An antibody Fv against an XRE family regulator from Sphingomonas

The surface covered by this antibody Fv is a patch of helices and connecting loops on a DNA-binding XRE family transcriptional regulator from an unclassified Sphingomonas, or possibly one domain of it. Acidic and basic side chains lie there among small hydrophobic ones. All structures here are models, and every gain or loss of binding is computed, not measured.

Target sequence: MILIVRGATGNIAVDATAMDVRQRLGQNIRRLRRARGLAQEKFALQFGIDRTYVSGIERGARNPTVTIVQRFADALEVPIAELFAEHE

Starting design: VH: EVQLVESGGGLVQPGGSLRLSCAASGFTISDYIMSWVRQAPGKGLEWVSVIKNSGTINYADSVKGRFTISRHNSKNTLYLQMNSLRAEDTAVYYCARNYLGIIVWGQGTTVTVSS VL: DIVMTQSPSFLSASVGDRVTITCRASQGVDSFYLAWYQQKPGKAPKLLIYAASKLASGVPSRFSGSGSGTEFTLTISSLQPEDFATYYCQQHNLQIPWTFGQGTKLEIK

The predicted pose of the binder on its target:
Amino acid sequence: MILIVRGATGNIAVDATAMDVRQRLGQNIRRLRRARGLAQEKFALQFGIDRTYVSGIERGARNPTVTIVQRFADALEVPIAELFAEHE
Amino acid sequence: EVQLVESGGGLVQPGGSLRLSCAASGFTISDYIMSWVRQAPGKGLEWVSVIKNSGTINYADSVKGRFTISRHNSKNTLYLQMNSLRAEDTAVYYCARNYLGIIVWGQGTTVTVSS
Amino acid sequence: DIVMTQSPSFLSASVGDRVTITCRASQGVDSFYLAWYQQKPGKAPKLLIYAASKLASGVPSRFSGSGSGTEFTLTISSLQPEDFATYYCQQHNLQIPWTFGQGTKLEIK
Repeated sequence: MILIVRGATGNIAVDATAMDVRQRLGQNIRRLRRARGLAQEKFALQFGIDRTYVSGIERGARNPTVTIVQRFADALEVPIAELFAEHE
Repeated sequence: EVQLVESGGGLVQPGGSLRLSCAASGFTISDYIMSWVRQAPGKGLEWVSVIKNSGTINYADSVKGRFTISRHNSKNTLYLQMNSLRAEDTAVYYCARNYLGIIVWGQGTTVTVSS
Repeated sequence: DIVMTQSPSFLSASVGDRVTITCRASQGVDSFYLAWYQQKPGKAPKLLIYAASKLASGVPSRFSGSGSGTEFTLTISSLQPEDFATYYCQQHNLQIPWTFGQGTKLEIK
């Protein structure tokens, strides 16, 4: 497992264990949302949250509060721990 | 395996109280959206209450103020406290768990409200 | 509240028939939160379809679901004797209350 190494072209990662927890959260939310056929815009509307904020979370660019993460878990009907599962 | 076993149903007079229990096994109830659904004799299904991952609780208007959903995490048990019972509360009460849009049901416990 | 209305309320059909049950919502429902159940007398409901079109584990492939928005359909492509039951649609959107259709009783001739 290799750490994420910052290079001239940005954050190029070759090692999953170096992935930021925000990136892991975002990837799990996107995967579960897409598996259920939920568009990002419609998903955001269910929370009363700006869709650019949801997009930022899914890209790992945002650090949502724990209560926001719980609301995602509720919307996706999964345990909160599943949003942080190491996978892929 | 995931199992939900309801208990605590019985015959009660109008205005009385009962507490239903739903013992869960194969998963931790505090991690999941849990709900109660009822079915009056010969009638369709009616949602009663939900407790979500976040702890958010909602009730059907027909039971609001009279019923209380709760859980005891160390016992892995969901409860429905039913007060001020009415004849129209007569039903089979099911406990249910939501996971990824999949709903698993218990076998139900029967509540009869009759004078 | 989102009212779910099923049609027909009662259906009689022969083994081998293609059967279609419709569920109409009073407001748009995300397919993600739309489910279909089968209930036999004296038994708890059994999930058939979730997310409007996804087949639940262990459910025969003759069952299928479709639709979006305000109209959803459960189809049995070739009716079998064991399909005698009452069928319910349900929406479980985050915005409460969750509601069921009134049910469709299917009788096998």

Numbering runs sequentially along each chain, with no antibody scheme. Binder residues are labelled heavy-chain or light-chain, and all others belong to the target. Initially the heavy chain lies over Gln70, Asp74, Glu82 and the loop from Glu77 to Pro79, while the light chain reaches Arg36, Leu38, Gln46 and Ala75 through Glu77. Each step is compared with the baseline, the best design so far.

The first step changes heavy-chain Tyr32 to Leu, Asn98 to Thr and Leu100 to Arg, and predicted affinity is higher. In CDR-H1, the leucine rests on Pro79 as the tyrosine did. In CDR-H3, the threonine sits against Glu77, which the asparagine only grazed. The arginine keeps a backbone hydrogen bond with Glu77, loses one to Arg36 and adds a salt bridge to Glu82, though it approaches the like charge of Arg31. The bridge plausibly helps, but the three substitutions share the credit and enter the baseline together.

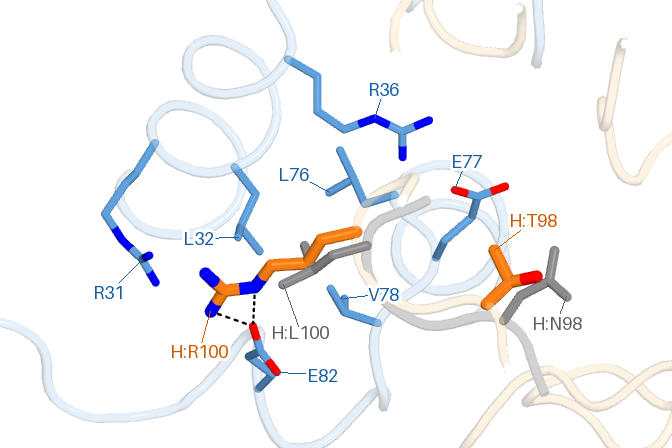
Heavy-chain Leu100 to Arg and Asn98 to Thr near Arg31, Glu77 and Glu82, with old side chains gray, new ones orange and target residues blue. Dashes in these pictures mark polar contacts in a single prediction; the discussion ignores those that don't recur across predictions.

The next step changes heavy-chain Ile33 to Tyr, and predicted affinity is much lower. The isoleucine in CDR-H1 lies against Glu77, whereas the variant cannot be placed reliably on the target. The aromatic ring may be too large for the space.

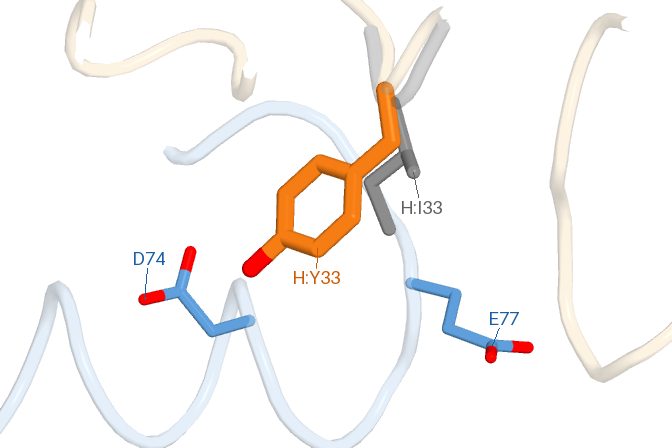
Heavy-chain Ile33 to Tyr, overlaid on the baseline pose beside Asp74 and Glu77.

Heavy-chain Ile33 to Leu, Ser54 to Phe and Tyr99 to Arg together have a strongly negative predicted effect. The original residues touch Glu77, Gln70 and the Val78–Pro79 pair respectively, and the tyrosine also hydrogen-bonds to Glu82. Arginine might suit that carboxylate, but it lacks a ring to cover the proline. No dependable complex emerges, so the cause stays unassigned.

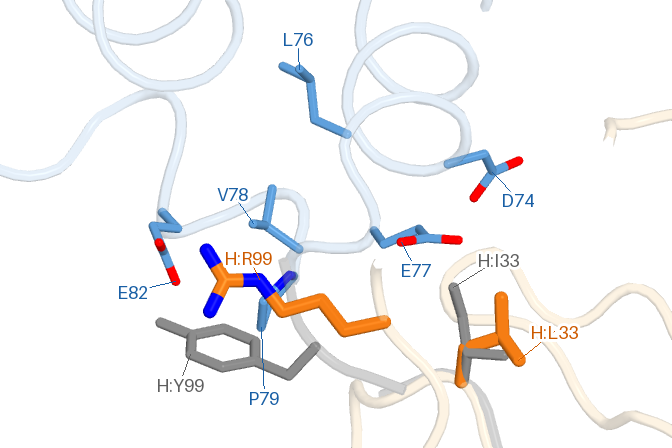
Heavy-chain Tyr99 to Arg and Ile33 to Leu, overlaid on the baseline pose near Glu77, Pro79 and Glu82.

With heavy-chain Ser54 to Thr alone, predicted affinity is far lower. This CDR-H2 serine touches Gln70, and the variant's placement is uncertain. Threonine keeps the hydroxyl and adds only a methyl group, which suggests little spare room or a loop intolerant of branching.

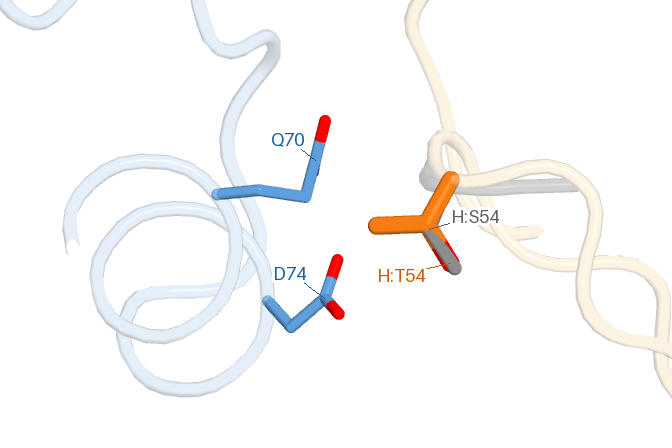
Heavy-chain Ser54 to Thr, overlaid on the baseline pose beside Gln70 and Asp74.

Combining heavy-chain Asn53 to Trp with light-chain Phe32 to Val and Tyr33 to Arg gives lower predicted affinity. The tryptophan trades hydrogen bonds to the backbone of Ala73 and Val78 for contact with Gln70 and Ile80. In CDR-L1, the valine still touches Leu38 but loses a backbone hydrogen bond to Arg36. The arginine keeps the tyrosine's hydrogen bonds to Gln46 and Ala75 and forms a salt bridge with Glu77, close to the positive Arg36. Lost hydrogen bonds and repulsion may outweigh the gains.

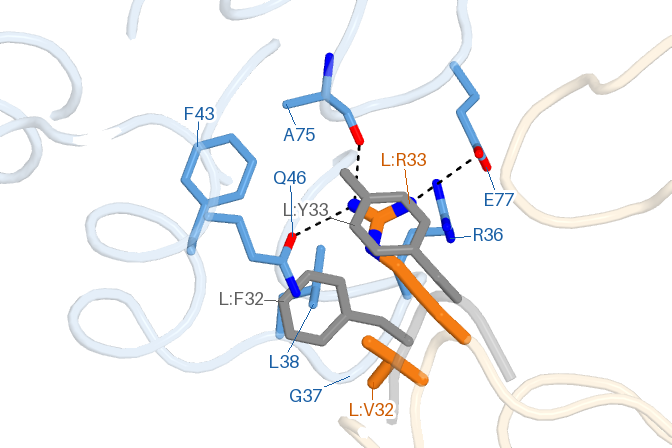
Light-chain Tyr33 to Arg and Phe32 to Val among Arg36, Leu38, Gln46 and Glu77.

The predicted effect of heavy-chain Leu32 to Glu and Gly101 to Asn, with light-chain Lys54 to Arg, is strongly negative. In the baseline the leucine covers Pro79, the glycine backbone hydrogen-bonds to Glu77, and the CDR-L2 lysine lies against Arg36. The variant has no trustworthy bound position. A charge against proline or a side chain replacing glycine could each be responsible.

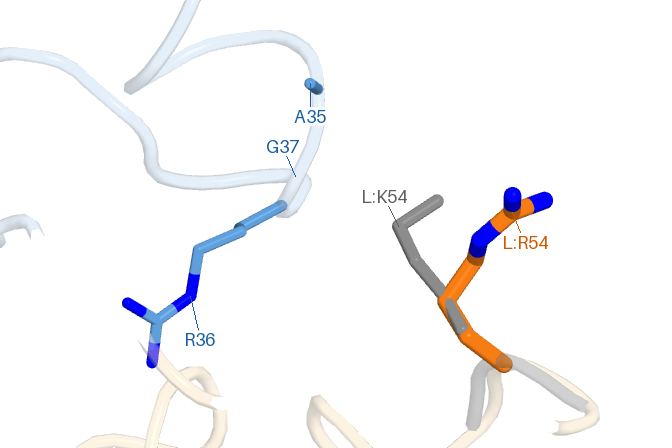
Light-chain Lys54 to Arg, overlaid on the baseline pose near Ala35 and Arg36.

Heavy-chain Asp31 to Tyr and Tyr99 to Phe, together with light-chain Tyr33 to His, leave predicted affinity much lower. The aspartate touches Pro79. The heavy-chain tyrosine hydrogen-bonds to Glu82, and the light-chain one to Gln46 and the Ala75 backbone. Removing their hydroxyls may be costly, but the modelled complex is too uncertain to tell.

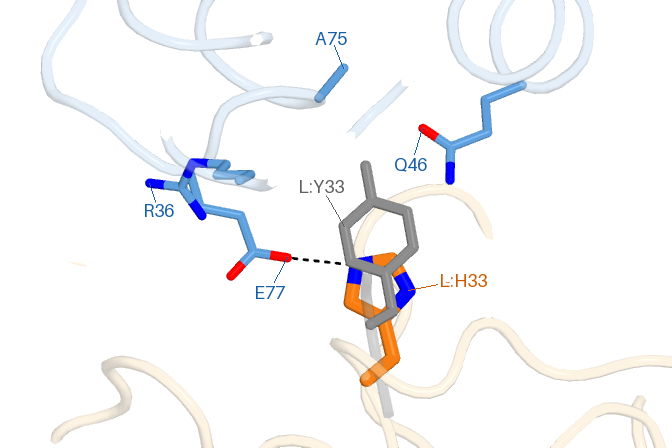
Light-chain Tyr33 to His beside Arg36, Gln46, Ala75 and Glu77.

Another step joins heavy-chain Ile33 to Thr with light-chain Ala51 to Val and Lys54 to Phe, and the predicted effect is sharply negative. It puts a smaller, polar side chain against Glu77 and adds hydrophobic bulk by Arg36, which the alanine brushes and the lysine touches. Without a reliable model, these effects cannot be separated.

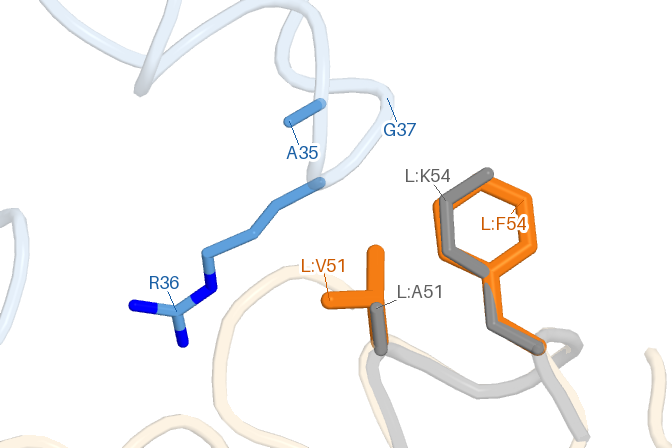
Light-chain Lys54 to Phe and Ala51 to Val, overlaid on the baseline pose near Arg36 and Gly37.

For heavy-chain Leu32 to Trp, predicted affinity is far lower. The leucine's contact with Pro79 gives way to an unresolved binding arrangement. The starting tyrosine also touched this proline, so a ring can fit, but the larger indole may be hard to accommodate.

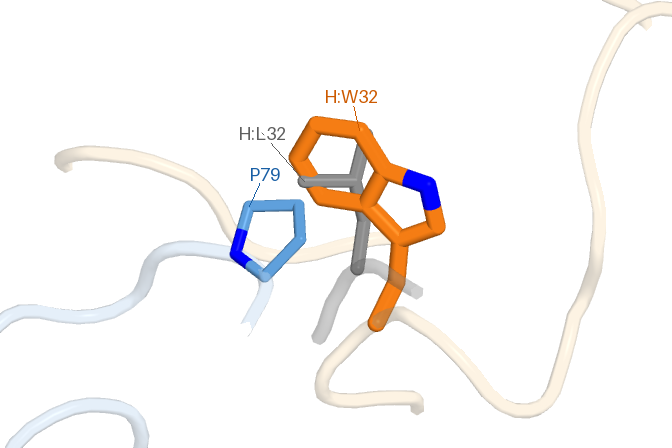
Heavy-chain Leu32 to Trp beside Pro79.

Changing heavy-chain Arg100 to Gly has a large negative predicted effect. Glycine can supply neither the salt bridge to Glu82 nor side-chain contact with the target's Leu32 and Val78, and it may loosen CDR-H3. No convincing complex is found. The arginine appears to be worth its proximity to Arg31.

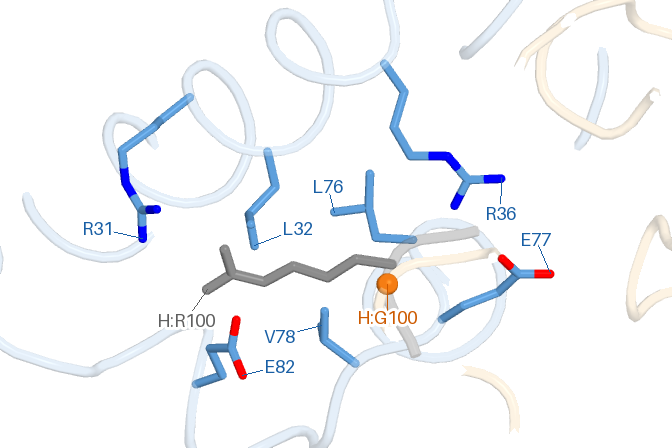
Heavy-chain Arg100 to Gly, overlaid on the baseline pose near Arg31, Val78 and Glu82.

Light-chain Asp30 to Val, His92 to Arg and Gln95 to Asp together give higher predicted affinity. The valine exchanges a hydrogen bond to Gln46 for hydrophobic contact with Leu38. In CDR-L3, the arginine turns a hydrogen bond to Glu77 into a salt bridge, and the aspartate leaves the Gln46 backbone to pair with Arg71. Heavy-chain Ile33, Lys52 and Asn53 also gain contact with Asp74. Better charge matching is a likely explanation, though no substitution is tested alone. All three join the baseline.

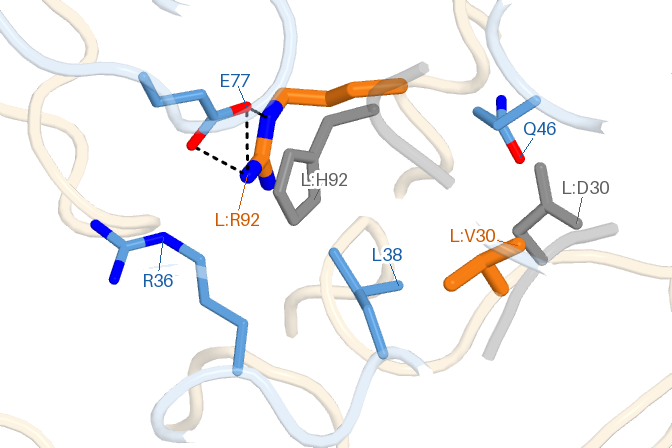
Light-chain Asp30 to Val and His92 to Arg near Leu38, Gln46 and Glu77.

When heavy-chain Ser54 to Arg, Arg100 to Glu and Gly101 to Arg are combined, predicted affinity is much lower. The serine by now hydrogen-bonds to Asp74, and the glycine backbone still binds Glu77. Both small residues become bulky, while the partner of Glu82 becomes negative. Crowding and repulsion are plausible, but no reliable placement confirms either.

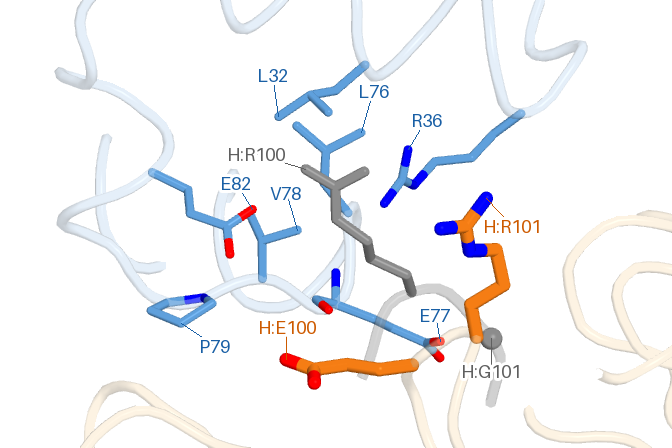
Heavy-chain Arg100 to Glu and Gly101 to Arg, overlaid on the baseline pose near Glu77 and Glu82.

Heavy-chain Asn53 to Ile and Tyr99 to Phe, with light-chain Arg92 to Tyr, have a strongly negative predicted effect. The isoleucine touches Ala73, Asp74 and Ile80 and keeps a backbone hydrogen bond to Asp74, but loses the bond to the Val78 backbone. The phenylalanine still covers Val78 and Pro79 but no longer bonds to Glu82. The new tyrosine only skims Glu77, where the arginine made a salt bridge. Nonpolar contact seems a poor replacement for these polar pairings.

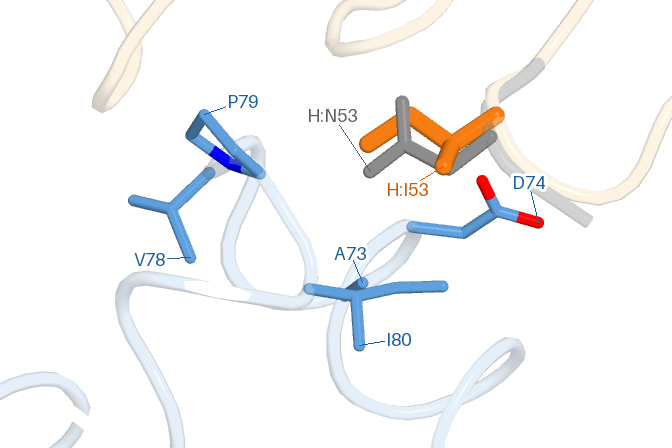
Heavy-chain Asn53 to Ile among Ala73, Asp74, Val78 and Ile80.

Predicted affinity is far lower with heavy-chain Leu32 to Trp and Thr98 to His plus light-chain Phe32 to Gln. Here the tryptophan does reach Pro79, but the histidine makes little of the threonine's contact with Glu77. The glutamine gives up the ring's contact with Arg36 and Glu77, hydrogen-bonding instead to Arg36 and Gly37 and touching Leu38. Light-chain Tyr33 also leaves Glu77. Poorer enclosure of that glutamate may contribute, although the tryptophan was already unfavorable alone.

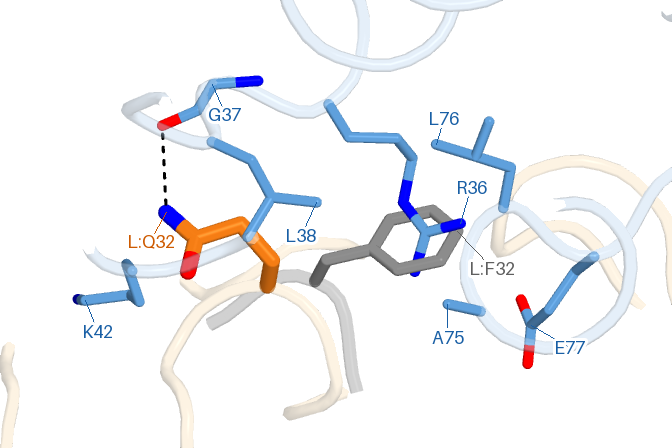
Light-chain Phe32 to Gln near Arg36, Gly37, Leu38 and Glu77.

Heavy-chain Ile33 to Val has a negative predicted effect. The isoleucine touches both Asp74 and Glu77, whereas valine, one carbon smaller, scarcely reaches Asp74. Light-chain Tyr33 loses its contact with Glu77 too. With both tyrosine and valine unfavorable as single substitutions, the site appears to need a close fit.

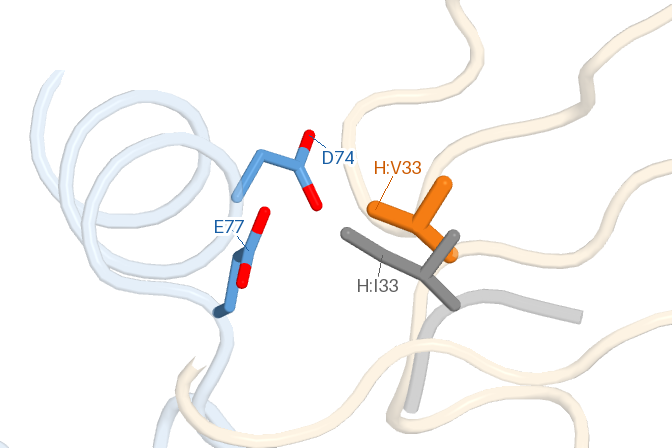
Heavy-chain Ile33 to Val beside Asp74 and Glu77.

With heavy-chain Leu32 to Ala, predicted affinity is lower. Alanine makes no lasting contact with the target, giving up the leucine's hold on Pro79. Heavy-chain Ile33 also loses Asp74, and light-chain Tyr33 loses Glu77. Taken with the tryptophan result, this suggests that a side chain of intermediate size serves best.

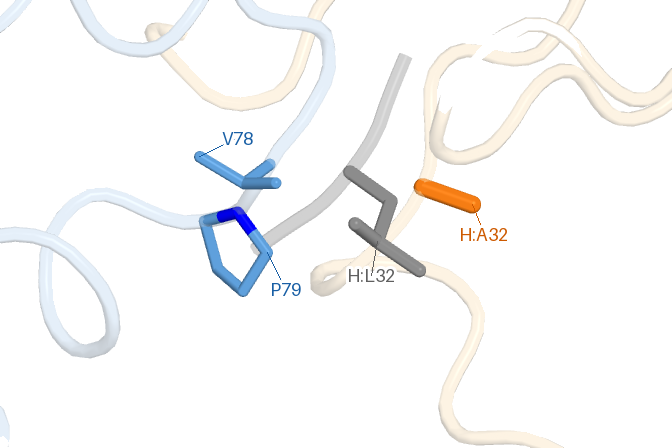
Heavy-chain Leu32 to Ala near Val78 and Pro79.

Changing heavy-chain Lys52 to Tyr gives higher predicted affinity. Both CDR-H2 side chains lie against Asp74, and the lysine forms no salt bridge despite its charge. Light-chain Leu94 gains contact with Asp74 as heavy-chain Ile33 loses it. A rigid ring may fill the space better, but the contacts do not clearly explain the gain. The substitution is kept.

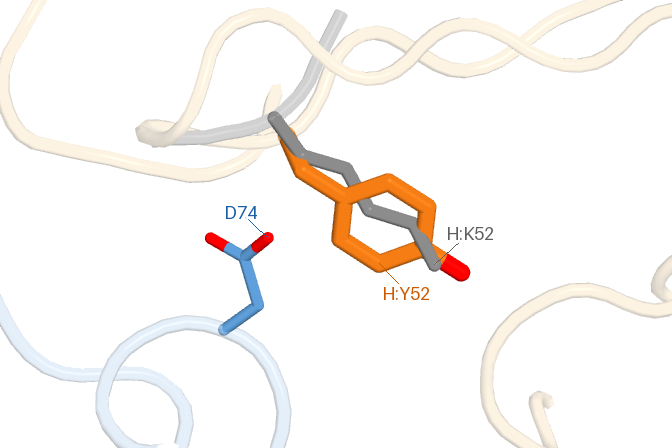
Heavy-chain Lys52 to Tyr beside Asp74.

The best design carries heavy-chain Leu32, Tyr52, Thr98 and Arg100 with light-chain Val30, Arg92 and Asp95. Its predicted affinity is much higher than that of the starting design, and its interface is modelled with confidence.

Final design: VH: EVQLVESGGGLVQPGGSLRLSCAASGFTISDLIMSWVRQAPGKGLEWVSVIYNSGTINYADSVKGRFTISRHNSKNTLYLQMNSLRAEDTAVYYCARTYRGIIVWGQGTTVTVSS VL: DIVMTQSPSFLSASVGDRVTITCRASQGVVSFYLAWYQQKPGKAPKLLIYAASKLASGVPSRFSGSGSGTEFTLTISSLQPEDFATYYCQQRNLDIPWTFGQGTKLEIK

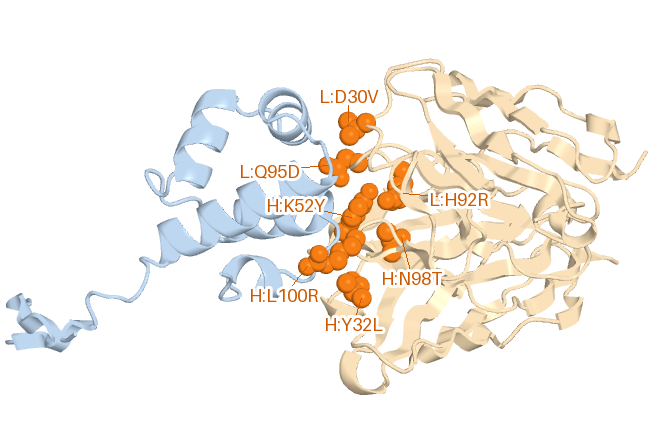
The whole final complex, with the target pale blue, the binder pale orange and side chains that differ from the start as orange spheres.

The predictions favor a binder centered on the stretch from Asp74 to Glu82. Glu77 takes backbone hydrogen bonds from heavy-chain Arg100 and Gly101 and a salt bridge from light-chain Arg92, and it is enclosed by heavy-chain Ile33 and Thr98 and light-chain Phe32 and Tyr33. Glu82 pairs with heavy-chain Arg100 and the hydroxyl of heavy-chain Tyr99, whose ring covers Val78 and Pro79 alongside a mid-sized hydrophobe, heavy-chain Leu32, on the proline. Asp74 suits small polar residues, heavy-chain Asn53 and Ser54, next to aromatic heavy-chain Tyr52. Toward the edge, light-chain Asp95 complements Arg71, and light-chain Val30 meets Leu38.

The clearest predicted penalties come from single heavy-chain substitutions: tryptophan or alanine at 32, tyrosine or valine at 33, threonine at 54 and glycine at 100. Combined substitutions argue, less firmly, against removing the tyrosine hydroxyls at heavy-chain 99 and light-chain 33, making heavy-chain 53 hydrophobic, or adding a side chain at heavy-chain 101.